# Refining a nanobody against a HigA family antitoxin

The target is a bacterial addiction module antidote protein of the HigA family, the antitoxin half of a toxin–antitoxin pair. The site combines an N-terminal loop with helices bearing both hydrophobic and acidic side chains.

Target sequence: MRDRMPPVHPGEILKEEFLKPLGISQTRLSLDTGMPQSRIQEIIAGKRGISADTAVRLATYFGNSAEFWLNCQTTHELEMMDFSGKRSAIITRVLPHALPTVSA

Starting nanobody: QVQLQESGGGLVQPGGSLRLSCAASGFTSSLNVENWVRQAPEKGLEWVSAIFGREGTIYYKDSVKGRFTVSRDNAKNTLYLQMNSLKPEDAAQYYCAKYAVDGGILRLYRGQGTQVTVSS

The predicted pose of the binder on its target:
């Protein structure tokens, strides 16, 4: 079982912050946004991320921004990298480019 | 203004029980994702348990399964951690952490914590 705080998938946000409070079914979302029902099911199950196409469709439908959905996706991706230890591994292997020091 | 306030910590003997509470106020988000985390002196932050969704899908760290129970009273906006069969290794500052959509951003909020001490 898990030893770290589980990251929040954008599908949890879609389900809990949008679909449930507004009483919108996955079928209704599919019909109204033109997304296949399988895409929506996989997003809610945490098996599929939010693409730019999905973000624009959700933002248009719910009246928020595509950037909101993409930021949720980006946050989840980075938290999963921390959760798996991959981010630390990359930071160890990639040397920063040296930049000149600038006085403030 | 959002707030999380933990309470119910204290001193207990090994094998004893405590019930922690986390009262949430000021949240307008309907996102229902809360966690319990803990920190012992000179140790990193350790995840303990999570509850996801209004239905309450619950996850536990393996070492607390069967001893700790998370619950939530949605009407009172209060998260609970029932801790039974407490061990010295459970002694820590316990925090609740809550995700919320606030100002169009997903944020993680954490309370000030409550101290759990386990000693004979």
């Amino acid at each position: 079982m898990r030893d770290r705080m589980p990251p929040v998938h954008p599908g949890e946000i879609l389900k809990e912050e949008f679909l449930k409070p507004l009483g919108i079914s996955q079928t209704r979302l599919s019909l109204d946004t033109g997304m296949p029902q399988s895409r929506i099911q996989e997003i809610i199950a945490g098996k599929r991320g939010i693409s730019a196409d999905t973000a624009v469709r959700l933002a248009t439908y719910f009246g928020n921004s595509a950037e909101f959905w993409l930021n949720c996706q980006t946050t989840h991706e980075l938290e999963m990298m921390d959760f798996s230890g991959k981010r630390s591994a990359i930071i160890t292997r990639v040397l920063p480019h040296a930049l000149p020091t600038v006085s403030a | 203004q959002v707030q999380l306030q933990e309470s119910g910590g204290g001193l207990v003997q090994p094998g004893g029980s405590l019930r922690l509470s986390c009262a949430a106020s000021g949240f307008t988000s309907s996102l229902n994702v809360e966690n319990w985390v803990r920190q012992a002196p000179e140790k990193g932050l350790e995840w303990v348990s999570a509850i996801f969704g209004r239905e309450g899908t619950i996850y536990y760290k393996d070492s607390v399964k069967g001893r700790f129970t998370v619950s939530r009273d949605n009407a009172k906006n209060t998260l609970y951690l029932q801790m039974n069969s407490l061990k010295p290794e459970d002694a820590a500052q316990y925090y609740c952490a809550k995700y919320a959509v606030d100002g169009g951003i997903l944020r993680l909020y954490r309370g000030q914590g409550t101290q759990v001490t386990v000693s004979s």

Numbering is sequential along each chain rather than by an antibody scheme. Every structure and binding outcome here comes from computation, not experiment. Each candidate is made from, and compared with, the best design so far, called the template.

In the starting model, the binder's framework and CDR2 lie against the target loop from Met1 to Val8. CDR1 meets the target helix carrying Ile13 and Glu17, and CDR3 reaches both that helix and target Phe68.

## 1. p.Gly103Glu + p.Gly104Asn

With p.Gly103Glu + p.Gly104Asn on the binder, predicted affinity increases relative to the starting template. In CDR3, Gly104 only grazes target Phe68, whereas Asn104 has a side chain to rest against the ring. Position 103 makes no lasting contact either way. The new packing may explain the gain, although neither substitution is tested alone. Both carry forward.

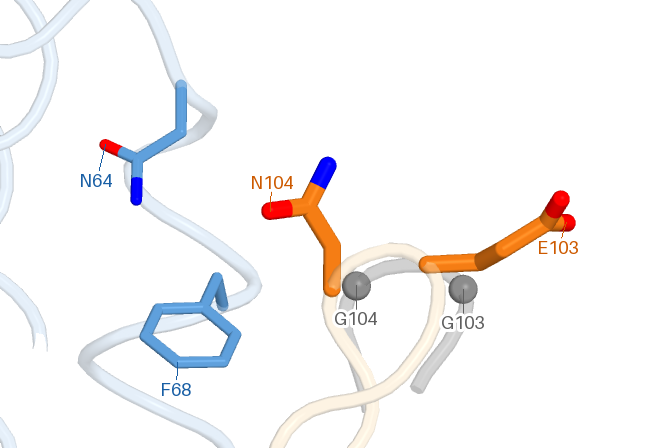
Binder p.Gly103Glu + p.Gly104Asn near target Asn64 and Phe68, with old side chains gray, new ones orange and target residues blue. Each close-up shows one of several predicted models, with close polar atoms joined by dashes; the text follows the consensus of the predictions, so the two can differ.

## 2. p.Ser30Arg + p.Ile105Gly

The p.Ser30Arg + p.Ile105Gly mutant is predicted to bind more avidly than the template. In CDR1, Arg30 keeps the backbone hydrogen bond to target Glu17, and its longer side chain reaches target Pro21. CDR3 position 105 stays peripheral. Binder Tyr99 gains a hydrogen bond to target Glu79, while bonds to target Glu12 and Glu16 disappear. The credit cannot be divided, and both substitutions join the template.

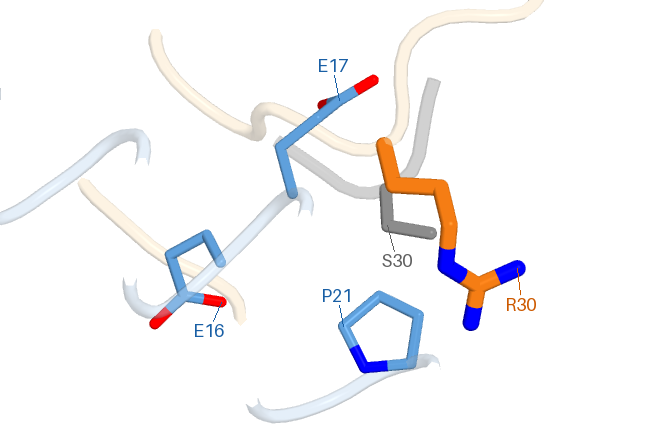
Binder p.Ser30Arg beside target Glu16, Glu17 and Pro21.

## 3. p.Tyr59Phe

One would expect the p.Tyr59Phe variant to bind about as tightly as the template. This CDR2 ring lies against target Arg2 with or without its hydroxyl, which therefore seems dispensable. Phe59 also meets target Pro6, to no evident benefit. The template keeps Tyr59.

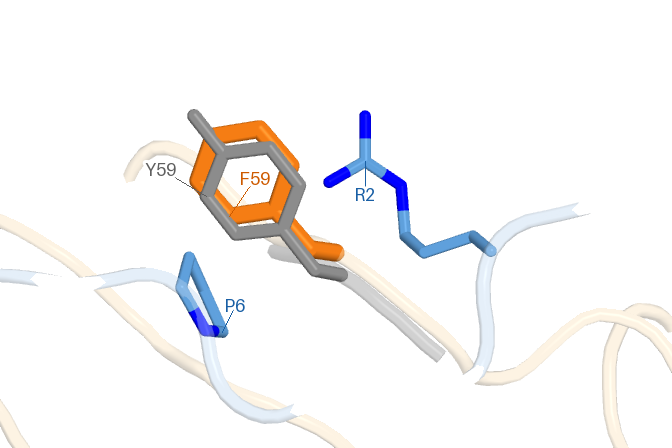
Binder p.Tyr59Phe with target Arg2 and Pro6.

## 4. p.Gly53Tyr

From what the model says, p.Gly53Tyr likely diminishes binding. Tyrosine at this CDR2 position leans on target Glu12, which glycine only brushes, but binder Trp47, Ala50 and Phe52 all lose contact with target Pro6. Accommodating the ring seems to cost more than it adds. Gly53 stays.

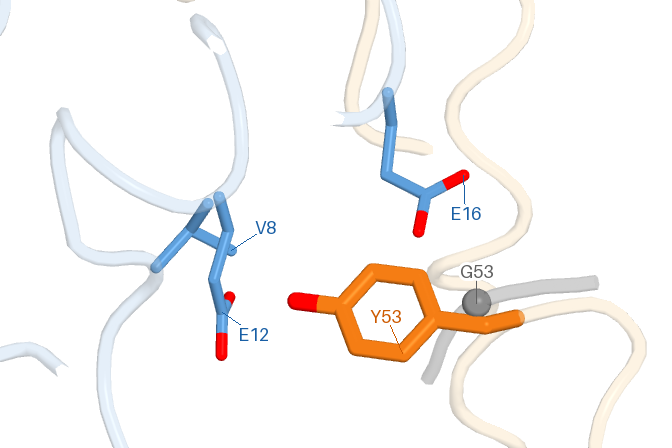
Binder p.Gly53Tyr with target Val8, Glu12 and Glu16.

## 5. p.Glu103Asp

As for p.Glu103Asp, the binder is predicted to bind about as well as before. Both acids merely skim target Ser65 and Phe68, so shortening this CDR3 side chain while keeping its charge appears to change little. The template is unchanged.

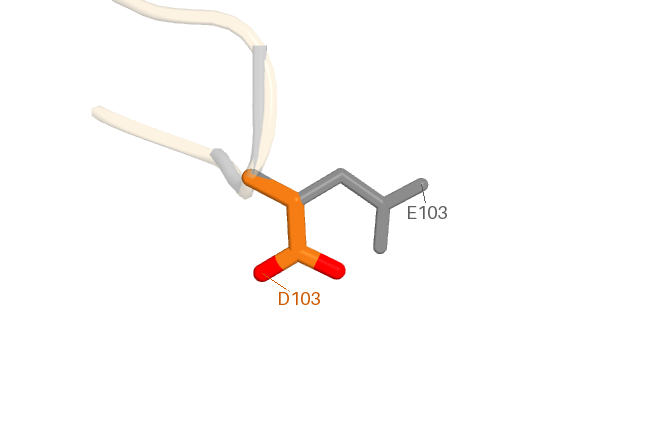
Binder p.Glu103Asp, with no target residue near enough to draw.

## 6. p.Glu55Gly

With p.Glu55Gly on the binder, computed affinity rises above the template's. Neither residue at this CDR2 position holds a steady target contact, so direct contacts do not explain the gain. In the starting model, Glu55 forms a salt bridge with target Lys20 but also sits near target Glu16, making relief of charge repulsion one possibility. Gly55 carries forward.

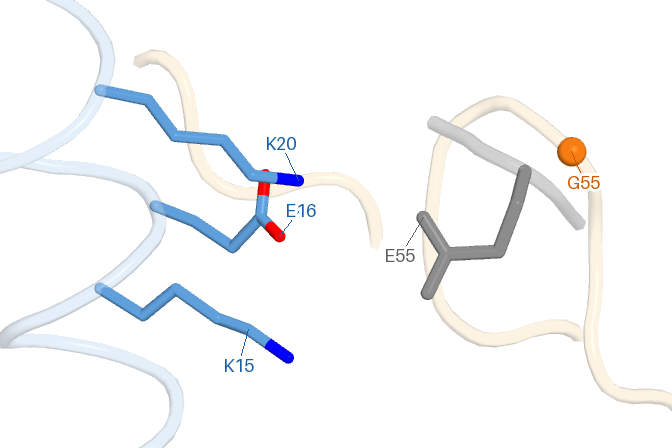
Binder p.Glu55Gly with target Lys15, Glu16 and Lys20.

## 7. p.Val33Phe + p.Phe52Arg

The p.Val33Phe + p.Phe52Arg mutant is expected to bind less avidly than the template. CDR1 Phe33 keeps contact with target Val8 and adds target Met5. In CDR2, Arg52 trades aromatic packing on target Pro6 and Val8 for a hydrogen bond to that proline's backbone and a salt bridge to target Glu12. Binder Leu31, Ala50 and Tyr59 also lose packing. The polar gains apparently fail to repay the hydrophobic losses, and the pair is dropped.

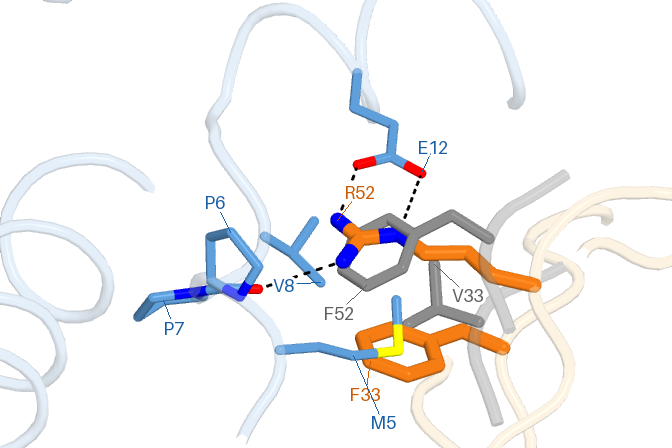
Binder p.Val33Phe + p.Phe52Arg with target Met5, Pro6, Val8 and Glu12.

## 8. p.Leu31Asn + p.Leu108Ile

One would expect the p.Leu31Asn + p.Leu108Ile variant to bind far more weakly than the template. CDR1 Leu31 normally rests on target Ile13, while CDR3 Leu108 hardly reaches target Met5. The variant cannot be placed reliably, so its contacts are unknown. A polar amide facing a hydrophobic partner is a plausible cause, though not an isolated one. Neither substitution is kept.

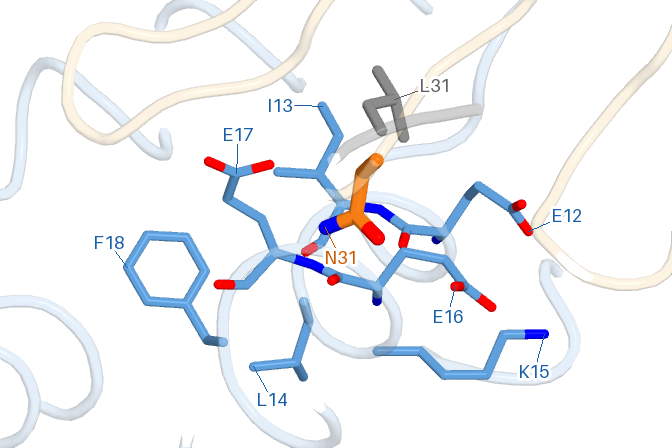
Binder p.Leu31Asn laid onto the template's pose, beside target residues Glu12 through Phe18.

## 9. p.Thr28His + p.Glu103Ala

According to the model, p.Thr28His + p.Glu103Ala likely weakens binding. CDR1 His28 loses threonine's faint touch on target Glu17, while CDR3 Ala103 skims target Ser65 and Phe68 just as glutamate does. Such small contact changes leave the result unexplained. The template stands.

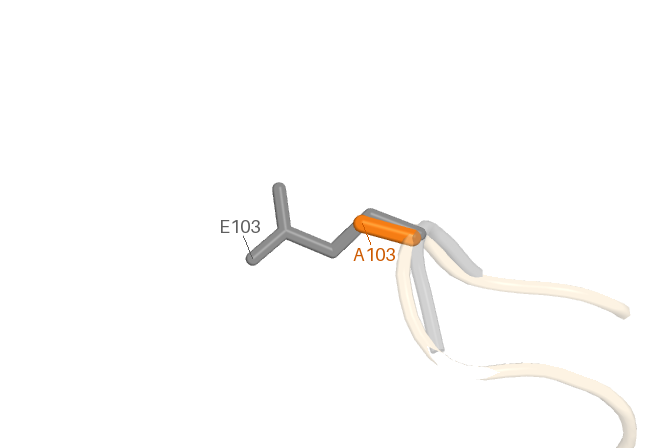
Binder p.Glu103Ala, with no target residue close enough to show.

## 10. p.Val101Leu

As for p.Val101Leu, the binder ends up binding far worse in the prediction. CDR3 Val101 nestles among target Ile13, Glu17 and Phe68, and the leucine variant has no dependable pose. Leucine is also hydrophobic, but longer and differently branched, which suggests that this spot selects for shape. Val101 remains.

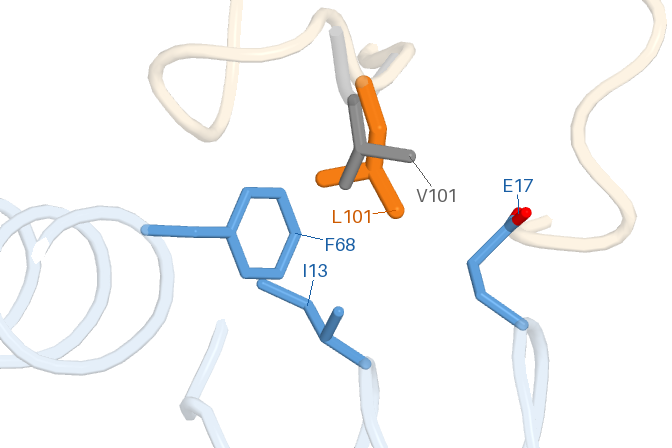
Binder p.Val101Leu with target Ile13, Glu17 and Phe68.

## 11. p.Asn35Phe + p.Gly105Tyr

With p.Asn35Phe + p.Gly105Tyr on the binder, predicted affinity falls far below the template's. CDR1 Phe35 keeps contact with target Met5 and adds target Val8. CDR3 Tyr105 meets target Asn71, whereas glycine only grazes target Phe68 and Cys72. However, the binder shifts: Ser29 and Arg30 lose their hydrogen bonds to target Glu17, and Arg30 leaves target Pro21. The added bulk may push CDR1 out of place. The pair is discarded.

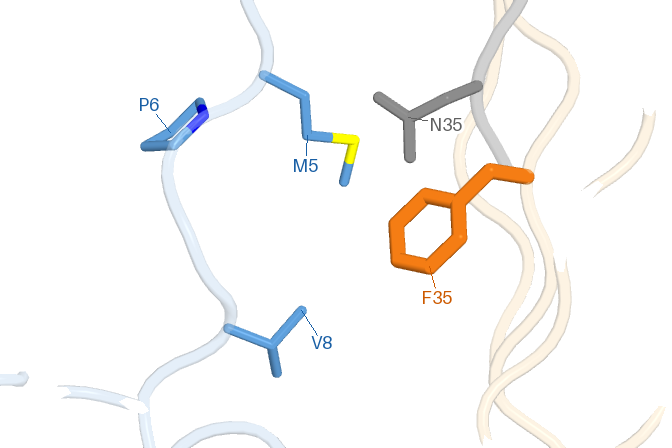
Binder p.Asn35Phe with target Met5, Pro6 and Val8.

## 12. p.Val101Trp

The p.Val101Trp mutant is predicted to bind much less avidly than the template. No trustworthy pose emerges. The space that valine fills between target Ile13, Glu17 and Phe68 is probably too small for an indole, in keeping with the leucine result. The template retains valine.

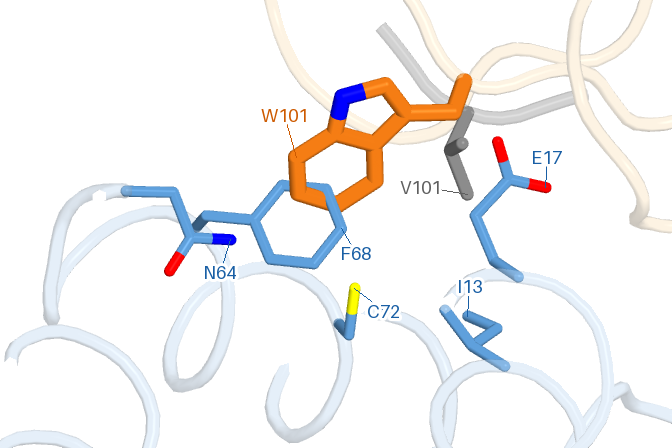
Binder p.Val101Trp laid onto the template's pose, near target Ile13, Glu17, Phe68 and Cys72.

## 13. p.Leu31Val + p.Asn104Ser

Compared with the template, one would expect p.Leu31Val + p.Asn104Ser to bind far more weakly. In the template, Leu31 contacts target Ile13, and Asn104 makes a backbone hydrogen bond to target Asn71. The variant's placement is uncertain. Valine may be too short to replace leucine, but serine could also contribute. Neither is adopted.

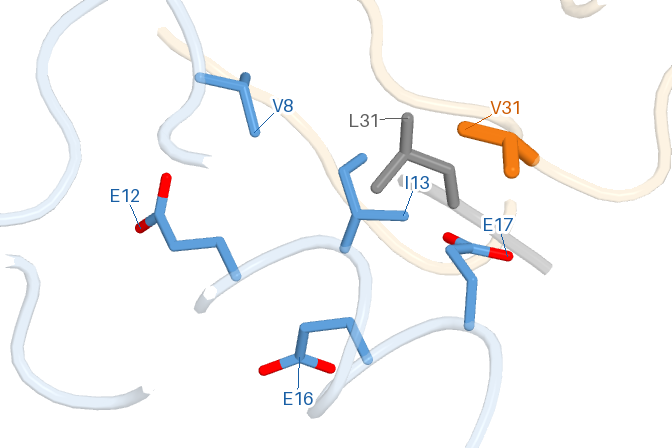
Binder p.Leu31Val with target Val8, Glu12, Ile13, Glu16 and Glu17.

## 14. p.Asn35Ile + p.Asn104Tyr

From what the model says, p.Asn35Ile + p.Asn104Tyr likely diminishes binding greatly. Ile35 still meets target Met5, and Tyr104 preserves the backbone hydrogen bond to target Asn71. Yet the pose moves, parting binder Ala50 and Phe52 from target Pro6 and breaking the backbone bond between binder Asp62 and target Arg2. This looser hold on the loop may explain the drop. Both asparagines stay.

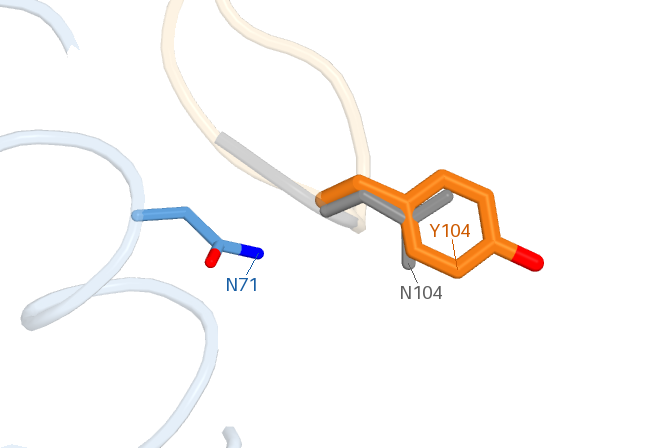
Binder p.Asn104Tyr beside target Asn71.

## 15. p.Thr28Asn + p.Asp102Tyr

As for p.Thr28Asn + p.Asp102Tyr, modelled binding ends up much worse. CDR1 Thr28 and CDR3 Asp102 lightly touch target Glu17 and Phe68, respectively, and their replacements make no lasting contact. The binder repositions, separating Leu31 from target Ile13 and breaking the hydrogen bond from Tyr99 to target Glu79. One or both original residues may support loop shape. The template is retained.

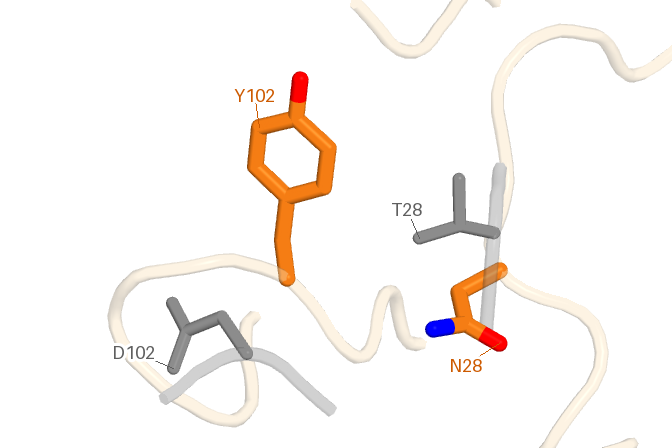
Binder p.Thr28Asn + p.Asp102Tyr, with the template laid onto the new pose and no target residue near enough to draw.

## 16. p.Arg30Met + p.Val101Asn

With p.Arg30Met + p.Val101Asn on the binder, computed affinity drops steeply relative to the template. Without a reliable pose, it is unknown whether Met30 can replace arginine against target Pro21. Asn101 is close to valine in size but polar, probably a poor match for target Ile13 and Phe68. The effects cannot be separated, and neither change is kept.

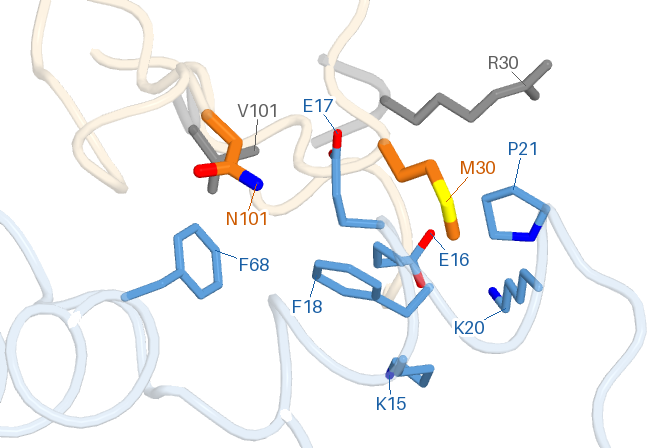
Binder p.Arg30Met + p.Val101Asn laid onto the template's pose, near target Glu17, Phe18, Pro21 and Phe68.

## 17. p.Val101Leu + p.Glu103Asp

The p.Val101Leu + p.Glu103Asp mutant is expected to bind far less avidly than the template. It finds no convincing pose. Alone, the peripheral Asp103 is neutral in candidate 5, whereas Leu101 is damaging in candidate 10, so a poor fit against target Ile13, Glu17 and Phe68 is the likely cause. The template holds.

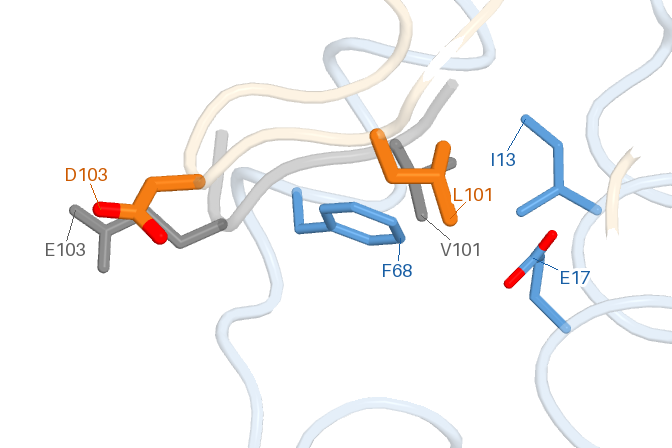
Binder p.Val101Leu + p.Glu103Asp with target Ile13, Glu17 and Phe68.

## 18. p.Arg30Ser + p.Val101Leu

One would expect the p.Arg30Ser + p.Val101Leu variant to bind much more weakly than the template. Again the pose is unresolved. Restoring Ser30 removes the side chain that reaches target Pro21, but Leu101 alone suffices for a large predicted loss, so serine's share is unknown. The pair is set aside.

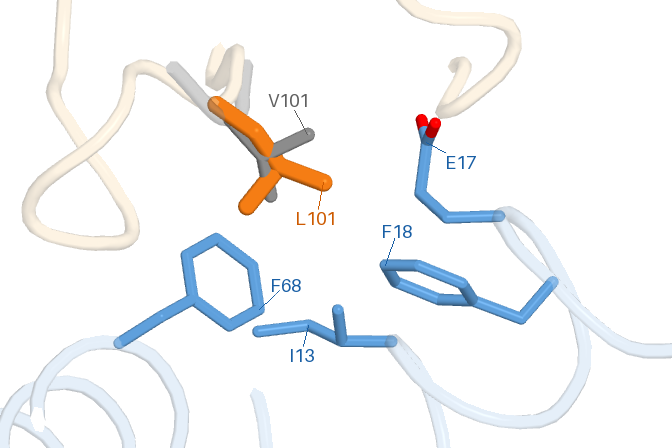
Binder p.Val101Leu with target Ile13, Glu17, Phe18 and Phe68.

## What the predictions favor

The best design is candidate 6, carrying p.Ser30Arg + p.Glu55Gly + p.Gly103Glu + p.Gly104Asn + p.Ile105Gly. Its predicted binding is far better than the starting nanobody's, and its interface is modelled with moderate confidence.

Final sequence: QVQLQESGGGLVQPGGSLRLSCAASGFTSRLNVENWVRQAPEKGLEWVSAIFGRGGTIYYKDSVKGRFTVSRDNAKNTLYLQMNSLKPEDAAQYYCAKYAVDENGLRLYRGQGTQVTVSS

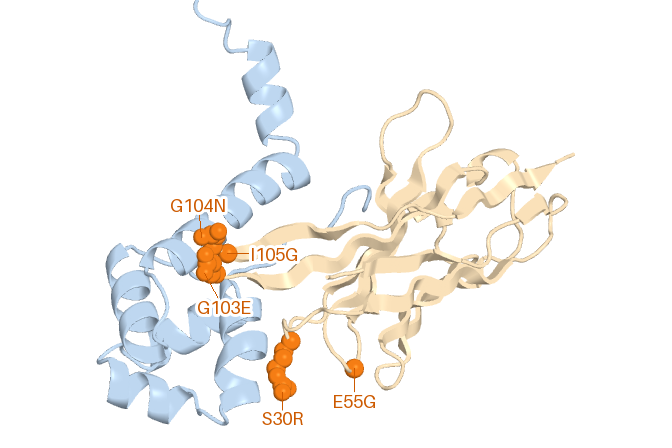
The final complex, with the target pale blue, the binder pale orange and side chains that differ from the start as orange spheres.

Against the target's helices, the predictions favor closely fitted aliphatic side chains: binder Val101 among target Ile13, Glu17 and Phe68, with binder Leu31 and Leu106 also on that isoleucine. Hydrogen bonds surround them, from binder Ser29 and the CDR1 backbone to target Glu17, from binder Tyr99 to target Glu79, and from binder Asn104 to target Asn71. The long binder Arg30 adds packing on target Pro21.

Along the target's N-terminal loop, the favored design gathers binder Trp47, Phe52 and Tyr59, with the small Ala50, around target Pro6. Binder Lys61 pairs with target Asp3, and binder Asp62 holds the backbone of target Arg2.

Elsewhere on the binder, the predictions favor glycine at 53 and 55 and accept either acid at 103 and either tyrosine or phenylalanine at 59. They argue most clearly against enlarging Val101. Paired substitutions also caution against a polar residue at 101, a shorter or polar one at 31, arginine at 52, and added bulk at 35, 102, 104 or 105. In these models, a new local contact does not pay when it displaces the packing on target Pro6 or the hydrogen bonds to target Glu17.